The starting design was a 123-residue nanobody that rested all three of its CDR loops against an archaeal ArnR1-like winged helix-turn-helix domain-containing protein. The structures described here were modeled, and every verdict on binding is a prediction from those models rather than a measurement.

Target sequence: MSLLHSNLSKEGVPPKMDFFLKNLRETLEAINKLIDNNINIVNTKRVRRCNDIKSSNRSKINFIWRSLKFLEEEGILELNGKTNPKTYKIKSKNRIDIDKFISEVER

Starting nanobody: EVQLVESGGGLVQPGRSLTLSCAASGFTFEYSAMGWYRQAPGKQRELVAAIAYMKTTYADSVKGRFTISRDNAKNSIYLQMNSLRPEDTALYYCAKFKRRLDLSGYLRAVDYWGQGTQVTVSS

A model of the two together, with the target as the first chain:
């Protein structure tokens, strides 16, 4: 999926659900690792590093950004002020049940 | 089988309060996105309030007066309606949203509707 500064409908074909869900799962896995280590702040860099994604892989970084935005809209993350790049507070105190979460989103 | 059962509607005087309840079953409630819609006679059904995991959204016309909440132990969402006005008179529907994954990141469509509960605000 191409990089977007805005919503994607004007820039091309939207990503397939299964590809987005795969990337969302990877982001949730990183968030759960952070929760396990009592870290409550996440950004694209931390997720990228948790998942061994190179900084040159702009497509994957864009999907991480979208996953974090989606999780903020769900309330699992809360935008942490007006940082650049954006950072998020992790609002869940416990590990997220990724399979159950993905199952509900996939419906 | 997804089921949404509303209750708590009634006839009340202006300025009074009501709490609507919606009991849900047939899906993973904790991670679902749900909301309340209302439809006045001759009008389109409109969003009143929505709740996802911990995040809430309100129509401008009810902000500050209505509060949506969720109780995961009871698989229920609620709408606390304070300072009711005659224009709040409507059939209120519980709704479960379909999915939230599109390019806008926006909650899009209702997947399931409840039967509705009538709220009438009149002297």
């Amino acid at each position: 999926m191409s990089l977007l500064h805005s919503n994607l409908s004007k820039e091309g074909v939207p990503p397939k659900m299964d590809f987005f869900l795969k990337n969302l799962r990877e982001t949730l896995e990183a968030i759960n690792k952070l929760i396990d280590n009592n870290i409550n702040i996440v950004n694209t860099k931390r997720v990228r590093r948790c998942n061994d994604i190179k900084s040159s892989n702009r497509s994957k970084i864009n999907f991480i950004w979208r996953s974090l935005k989606f999780l903020e809209e769900e309330g699992i993350l809360e935008l942490n002020g007006k940082t650049n790049p954006k950072t998020y507070k992790i609002k869940s105190k416990n590990r997220i049940d990724i399979d159950k979460f993905i199952s509900e989103v996939e419906r | 089988e997804v089921q949404l059962v509303e209750s708590g509607g009634g006839l009340v005087q202006p300025g009074r309060s009501l709490t609507l309840s919606c009991a849900a079953s047939g899906f993973t409630f904790e991670y679902s996105a749900m909301g309340w819609y209302r439809q006045a006679p001759g009008k389109q059904r409109e969003l009143v309030a929505a709740i996802a995991y911990m995040k809430t959204t309100y129509a401008d016309s009810v902000k500050g007066r209505f509060t949506i909440s969720r109780d995961n132990a009871k698989n229920s969402i609620y709408l606390q309606m304070n300072s009711l006005r005659p224009e709040d008179t409507a059939l209120y529907y519980c709704a479960k949203f379909k999915r939230r994954l599109d390019l806008s990141g926006y909650l899009r469509a209702v997947d399931y509707w409840g039967q509705g509960t009538q709220v009438t605000v009149s002297s």

Residues are numbered sequentially along each chain, not by an antibody scheme. CDR1 lay against target D97, K100, F101 and E104, while CDR2 ran along target residues E72 to I76, where a helix gives way to a loop. In CDR3, K96 formed a salt bridge with target E104, R99 and L101 leaned on target M17, and L103 reached target R66.

The first candidate was Y53N, in CDR2. The tyrosine lay against target G75 and I76, and its backbone hydrogen-bonded to that of target E74. The change was expected to hurt, so the starting design remained the reference, the best design so far. No reliable pose emerged. Asparagine can make the same backbone bond, which suggests that the packing of the ring was what mattered.

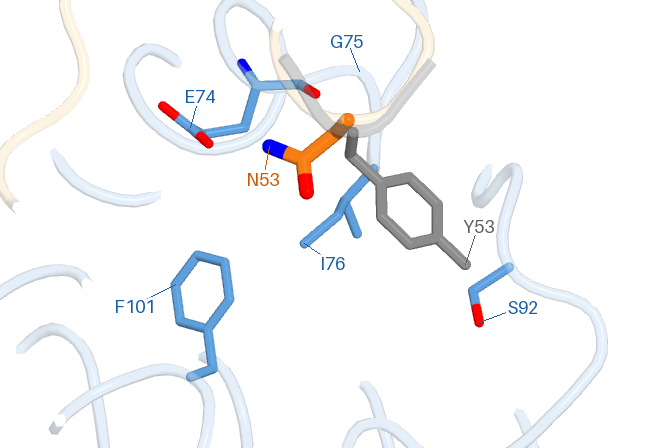
Y53N overlaid on the earlier pose, with the old side chain in gray, the new one in orange, and target E74, G75, I76, S92 and F101 in blue. These views use one predicted model apiece and draw its polar contacts as dashes; some don't hold up in repeat predictions, and the text doesn't count them.

R108Y replaced a CDR3 arginine that had no lasting contact with the target. It was expected to help, and this candidate became the reference. The tyrosine rested on target L3 and hydrogen-bonded to target E74. As the nanobody shifted, its Y53 and K55 gained backbone hydrogen bonds to that glutamate, although Y53 left target G75. A ring tipped with a hydroxyl probably suited a spot where a leucine neighbors an acid.

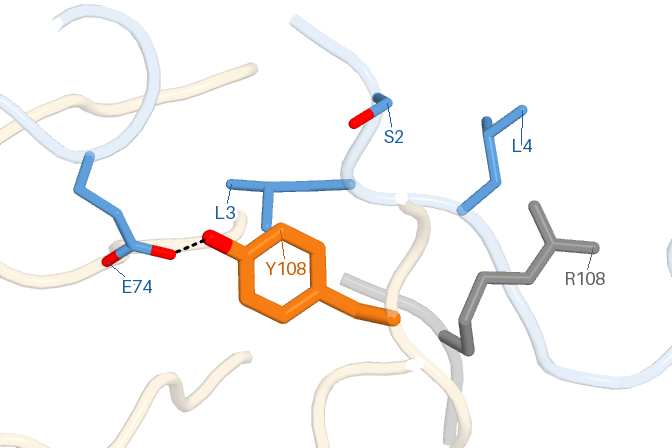
R108Y with target S2, L3, L4 and E74.

Y106F+Y108N+A109V altered three CDR3 residues. Y106 lay against target F70 and E73 and hydrogen-bonded to the latter, Y108 held target L3 and E74, and A109 grazed target S6. Together the changes were expected to hurt. In a shifted pose, F106 met target F20 and F70, but N108 and V109 found no stable partners, and the newly gained CDR2 bonds disappeared. Losing Y108 was a plausible cause, though it was not tested separately here.

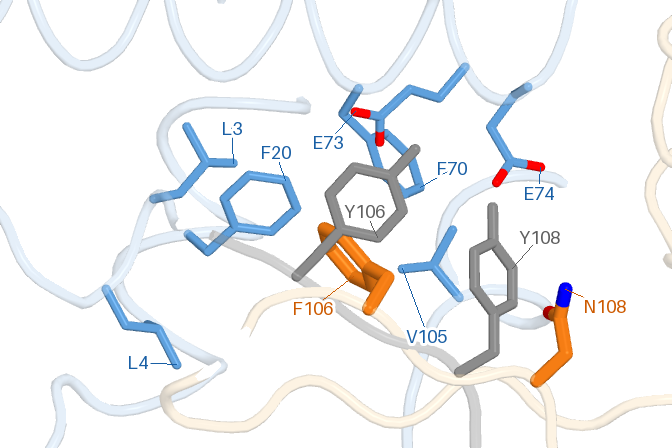
Y106F+Y108N with target L3, L4, F20, F70, E73 and E74.

S32A+T57N+Y106F changed one residue in each loop. S32 brushed target E104, T57 brushed target M1 and L3, and Y106 still engaged target F70 and E73. This combination was expected to help, and all three changes entered the reference. The pose moved, placing F106 among target L8, M17, F20 and F70, while A32 stayed in light contact and N57 had no steady partner. Shedding the hydroxyl may have let the ring settle into this nonpolar patch, but the gain belonged to the set as a whole.

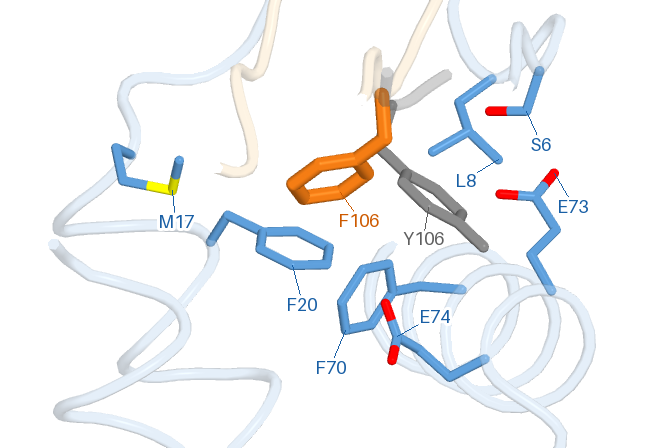
Y106F with target S6, L8, M17, F20, F70 and E73.

Next came Y31H+N57F+S104Y. Binder Y31 nestled among target I96, D97, K100, F101 and E104, with a hydrogen bond to the D97 backbone. Binder N57 was unengaged, and S104 lay against target H5. The candidate was expected to hurt greatly. Its pose was too uncertain to read, although Y31 had the most contacts to lose.

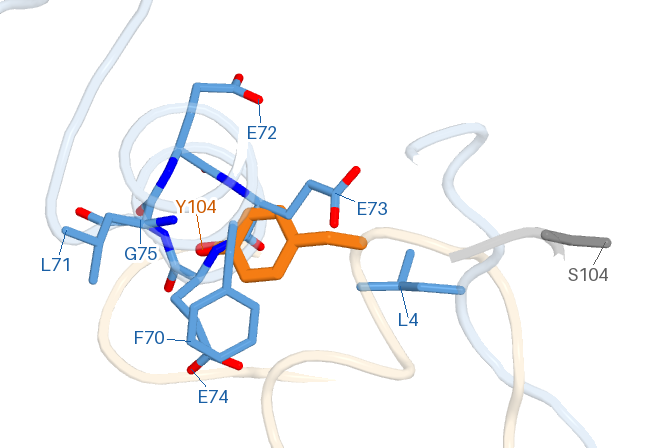
S104Y overlaid on the earlier pose, with target L4 and F70 through G75.

L103F enlarged a CDR3 leucine that now touched target V13 and P14 and hydrogen-bonded through its backbone to target S9. Predicted binding stayed about the same, and the reference kept leucine. The phenylalanine retained only the contact with target P14, so extra nonpolar bulk seemed to offer no net benefit.

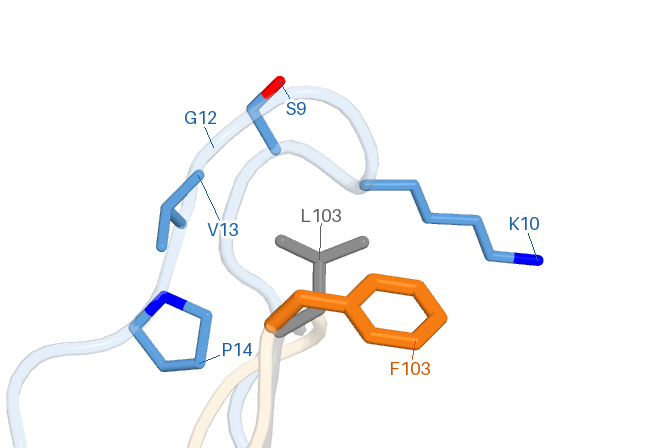
L103F with target S9, K10, G12, V13 and P14.

M54E put an acid in place of a CDR2 methionine that lay against target G75 and K91 and shared a backbone hydrogen bond with target E74. The change was expected to hurt. Glutamate kept only the contact with target K91, without forming a salt bridge, and neighboring Y53 traded some of its hold on target E74 for G75. A negative charge was probably a poor match for the target's acidic run of E72, E73 and E74.

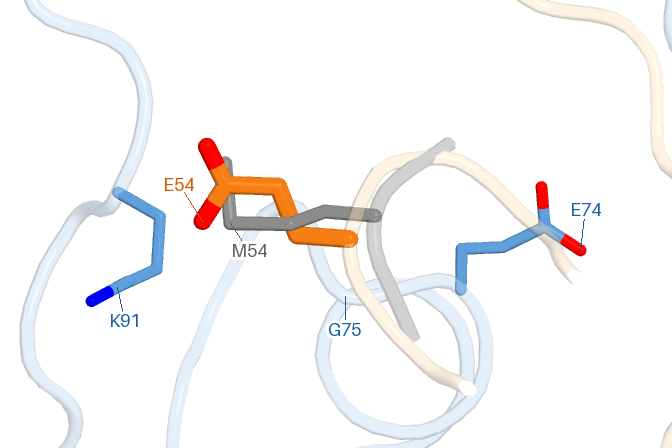
M54E with target E74, G75 and K91.

In D102P, the residue replaced was a CDR3 aspartate that only skimmed target P14. Proline was expected to hurt. It made no lasting contact, while binder R99 gained one with target E74. These contacts did not explain the result, though proline may have restricted the shape of the loop.

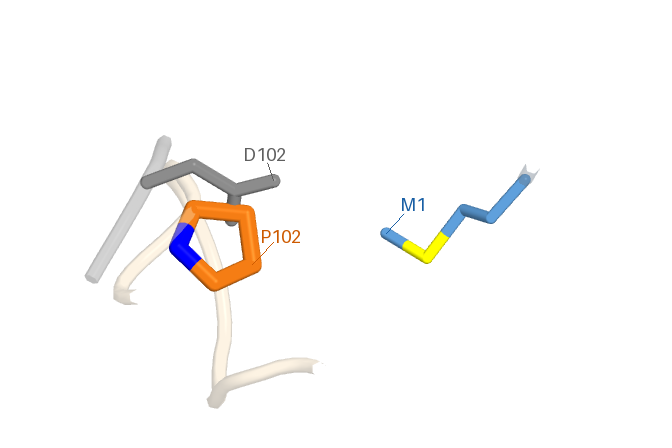
D102P with the old binder overlaid on the new pose and target M1 drawn.

Y31H was then tried alone, replacing the tyrosine that bonded to the target D97 backbone and sat among target I96, K100, F101 and E104. It was expected to hurt greatly, and the model gave no dependable pose. The smaller, more polar histidine probably could not both cover this surface and reach the backbone. This one change could have accounted for the outcome of Y31H+N57F+S104Y.

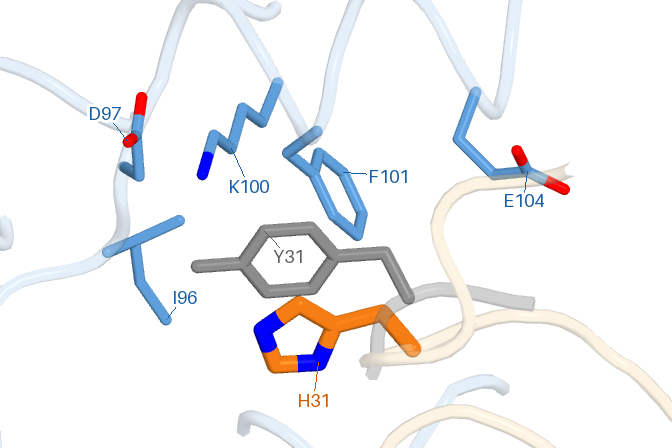
Y31H overlaid on the earlier pose, with target I96, D97, K100, F101 and E104.

L103D+L107P removed two CDR3 leucines, the first touching target S9, V13 and P14 and the second target H5. The pair was expected to hurt severely. Neither new residue held on to the target, and the pose shifted, costing binder Y31 its packing against target D97. A charge beside nonpolar residues or a proline-induced bend could each have dislodged the loop.

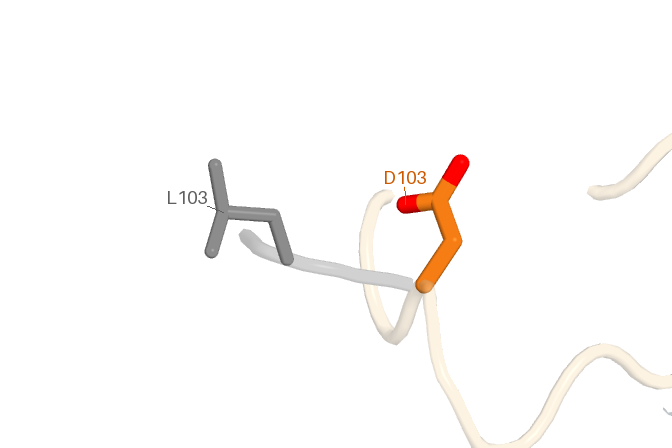
L103D with the old binder overlaid on the new pose and no target residue near enough to draw.

K55Y+N57W+K96H introduced three rings. Binder K55 had a salt bridge to target E72, contact with E73 and a backbone bond to E74. Binder N57 was free, and K96 paired with target E104 while lying near the like charge of target R107. These changes were expected to hurt a great deal. Y55 and W57 touched target L3 and S2, respectively, and H96 hydrogen-bonded to target E104. Both salt bridges were gone, and the new contacts apparently did not make up for them.

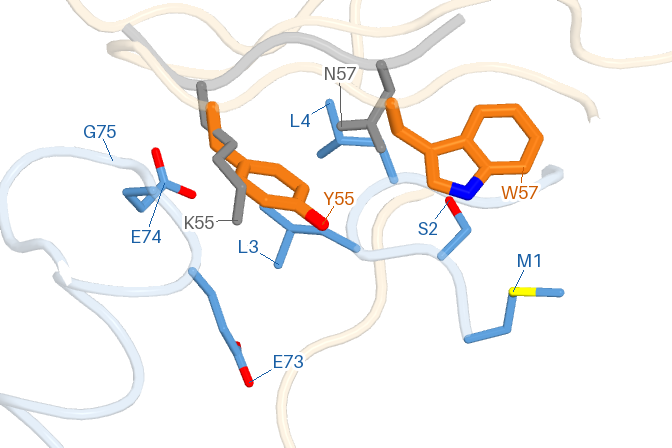
K55Y+N57W with target M1 through L4 and E73 through G75.

In F27Y+F97Y+Y108P, the two phenylalanines had little contact: F27 grazed target E104 and R107, and F97 had no regular partner. Y108 rested on target L3, paired with its backbone and hydrogen-bonded to target E74. The set was expected to hurt greatly, and no trustworthy pose was found. Proline lacks both the aromatic ring and the backbone NH of tyrosine, making Y108P the likeliest, though unproven, cause.

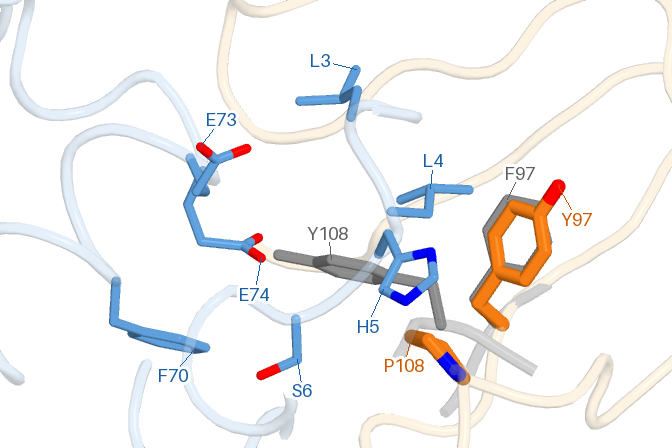
Y108P+F97Y with target L3 through S6, F70, E73 and E74.

T28R lengthened a CDR1 residue that sat against target K100. Arginine was expected to hurt substantially. It made only glancing contact with target K100, S103 and E104. Elsewhere, binder L101 lost target F20, although N57 gained target L4 and R99 formed a salt bridge with target E104. A long, positive side chain probably fitted poorly beside the target's lysine.

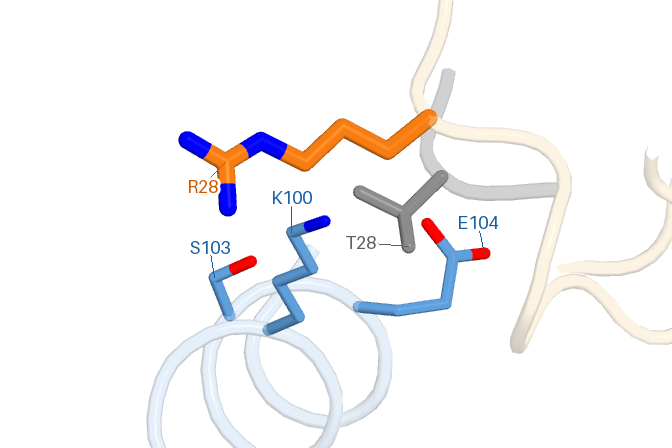
T28R with target K100, S103 and E104.

K55Y+S104Y+V110W replaced the lysine paired with target E72, the serine against target H5 and a valine with no stable contact. The combination was expected to hurt badly. Y55 touched target M1 and E74 and bonded to the M1 backbone, but the salt bridge and the backbone bond to target E74 were lost. Binder Y104 and W110 found no partners. Both candidates containing K55Y had thus fared poorly, implicating the loss of the lysine without isolating it.

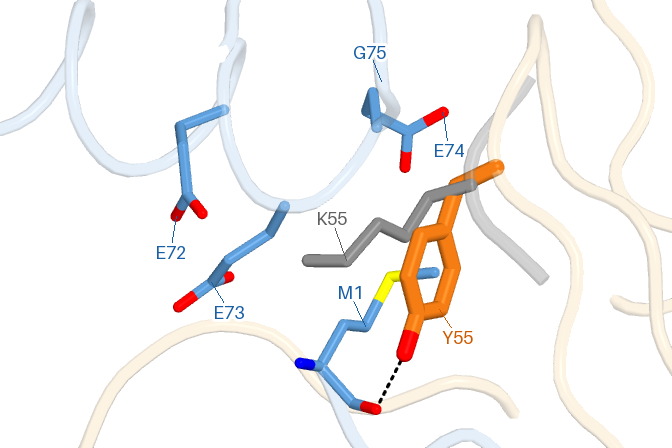
K55Y with target M1 and E72 through G75.

A33V+L103S enlarged an unengaged CDR1 alanine and shrank the leucine that met target S9, V13 and P14. The pair was expected to help greatly and was carried into the reference. V33 just reached target E74, while S103 kept the backbone bond to target S9 and the contact with P14. Elsewhere, binder T28 gained a backbone hydrogen bond to target E104, K55 bonded to the target E72 backbone, and F106 reached target V105. Binder K55 left target E73, and Y53 lost part of its hold on target E74, as it had in several poorer candidates, so that loss alone was evidently not decisive. The benefit may have come from better seating across the loops, and neither change could be credited alone.

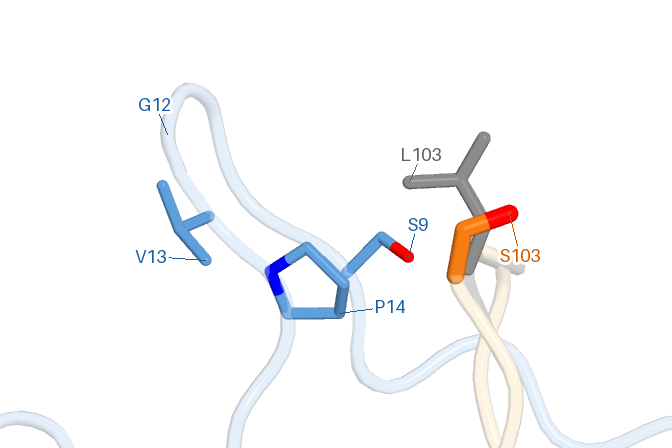
L103S with target S9, G12, V13 and P14.

T28D+A52H+F106W touched all three loops. T28 engaged target K100 and E104, A52 lay against target E74, and F106 sat in the nonpolar patch while pairing with the backbone of target S6. The candidate was expected to hurt severely. D28 kept only faint contacts. H52 hydrogen-bonded to target E74, but binder M54 and K55 each lost a bond to the target backbone, and W106 lost target S6 and L8. The larger side chains may have pried the backbones apart, though the three effects could not be separated.

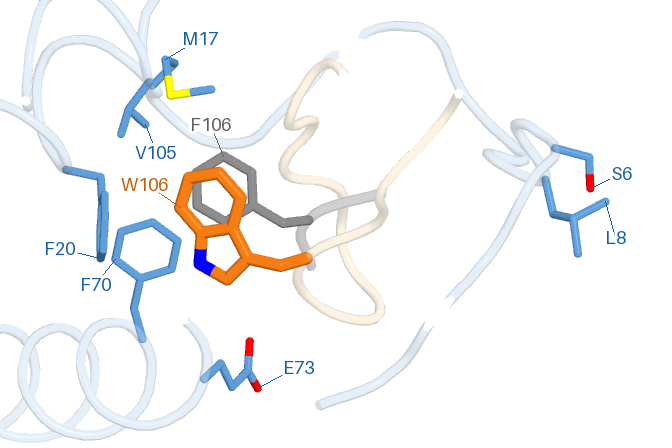
F106W with target S6, L8, M17, F20, F70 and V105.

A32S restored the original serine in place of an alanine that now rested on target E104. It was expected to make little difference, and the reference kept alanine. The serine touched that glutamate only lightly. The result hinted that S32A had contributed little to the earlier gain.

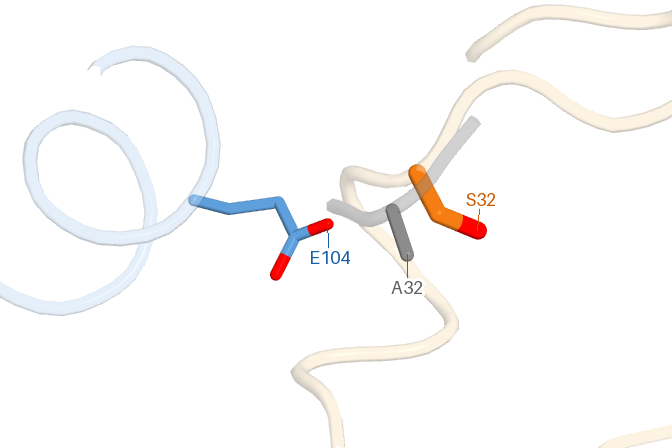
A32S with target E104.

The best design overall was therefore the one reached with A33V+L103S. It carried S32A+A33V+T57N+L103S+Y106F+R108Y, had a confidently modeled interface, and was predicted to bind far better than the starting design.

Final nanobody: EVQLVESGGGLVQPGRSLTLSCAASGFTFEYAVMGWYRQAPGKQRELVAAIAYMKTNYADSVKGRFTISRDNAKNSIYLQMNSLRPEDTALYYCAKFKRRLDSSGFLYAVDYWGQGTQVTVSS

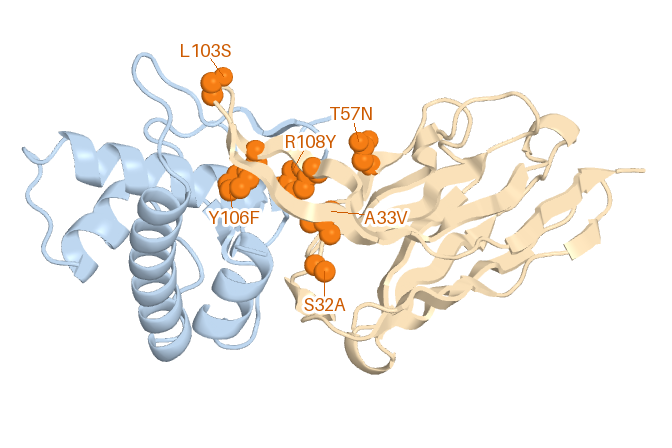
The final complex, with the target in pale blue, the binder in pale orange and the side chains that differ from the start as orange spheres.

Against this target, the predictions favored aromatic anchors spread across the binder's loops. These were tyrosine at 31 for the surface around target D97 and F101, tyrosine at 53 against target G75 and I76, and tyrosine at 108 between the target's N-terminus and E74. With less direct evidence, they favored phenylalanine at 106, which joined binder L101 on the nonpolar patch around target M17 and F20. Positive side chains answered the target's acids, with binder K55, K96 and R99 pairing with target E72, E104 and E74, respectively. Binder residues 53 to 55 bonded to the backbone of target E74, and compact side chains served at binder positions 28, 32, 33, 52 and 103.

The predictions disfavored histidine at binder position 31, asparagine at 53, glutamate at 54, arginine at 28 and proline at 102. Combined changes also argued, less conclusively, against prolines at 107 and 108, aspartate at 28 or 103, extra bulk at 52, 104 or 106, and trading the salt-bridging lysines for rings.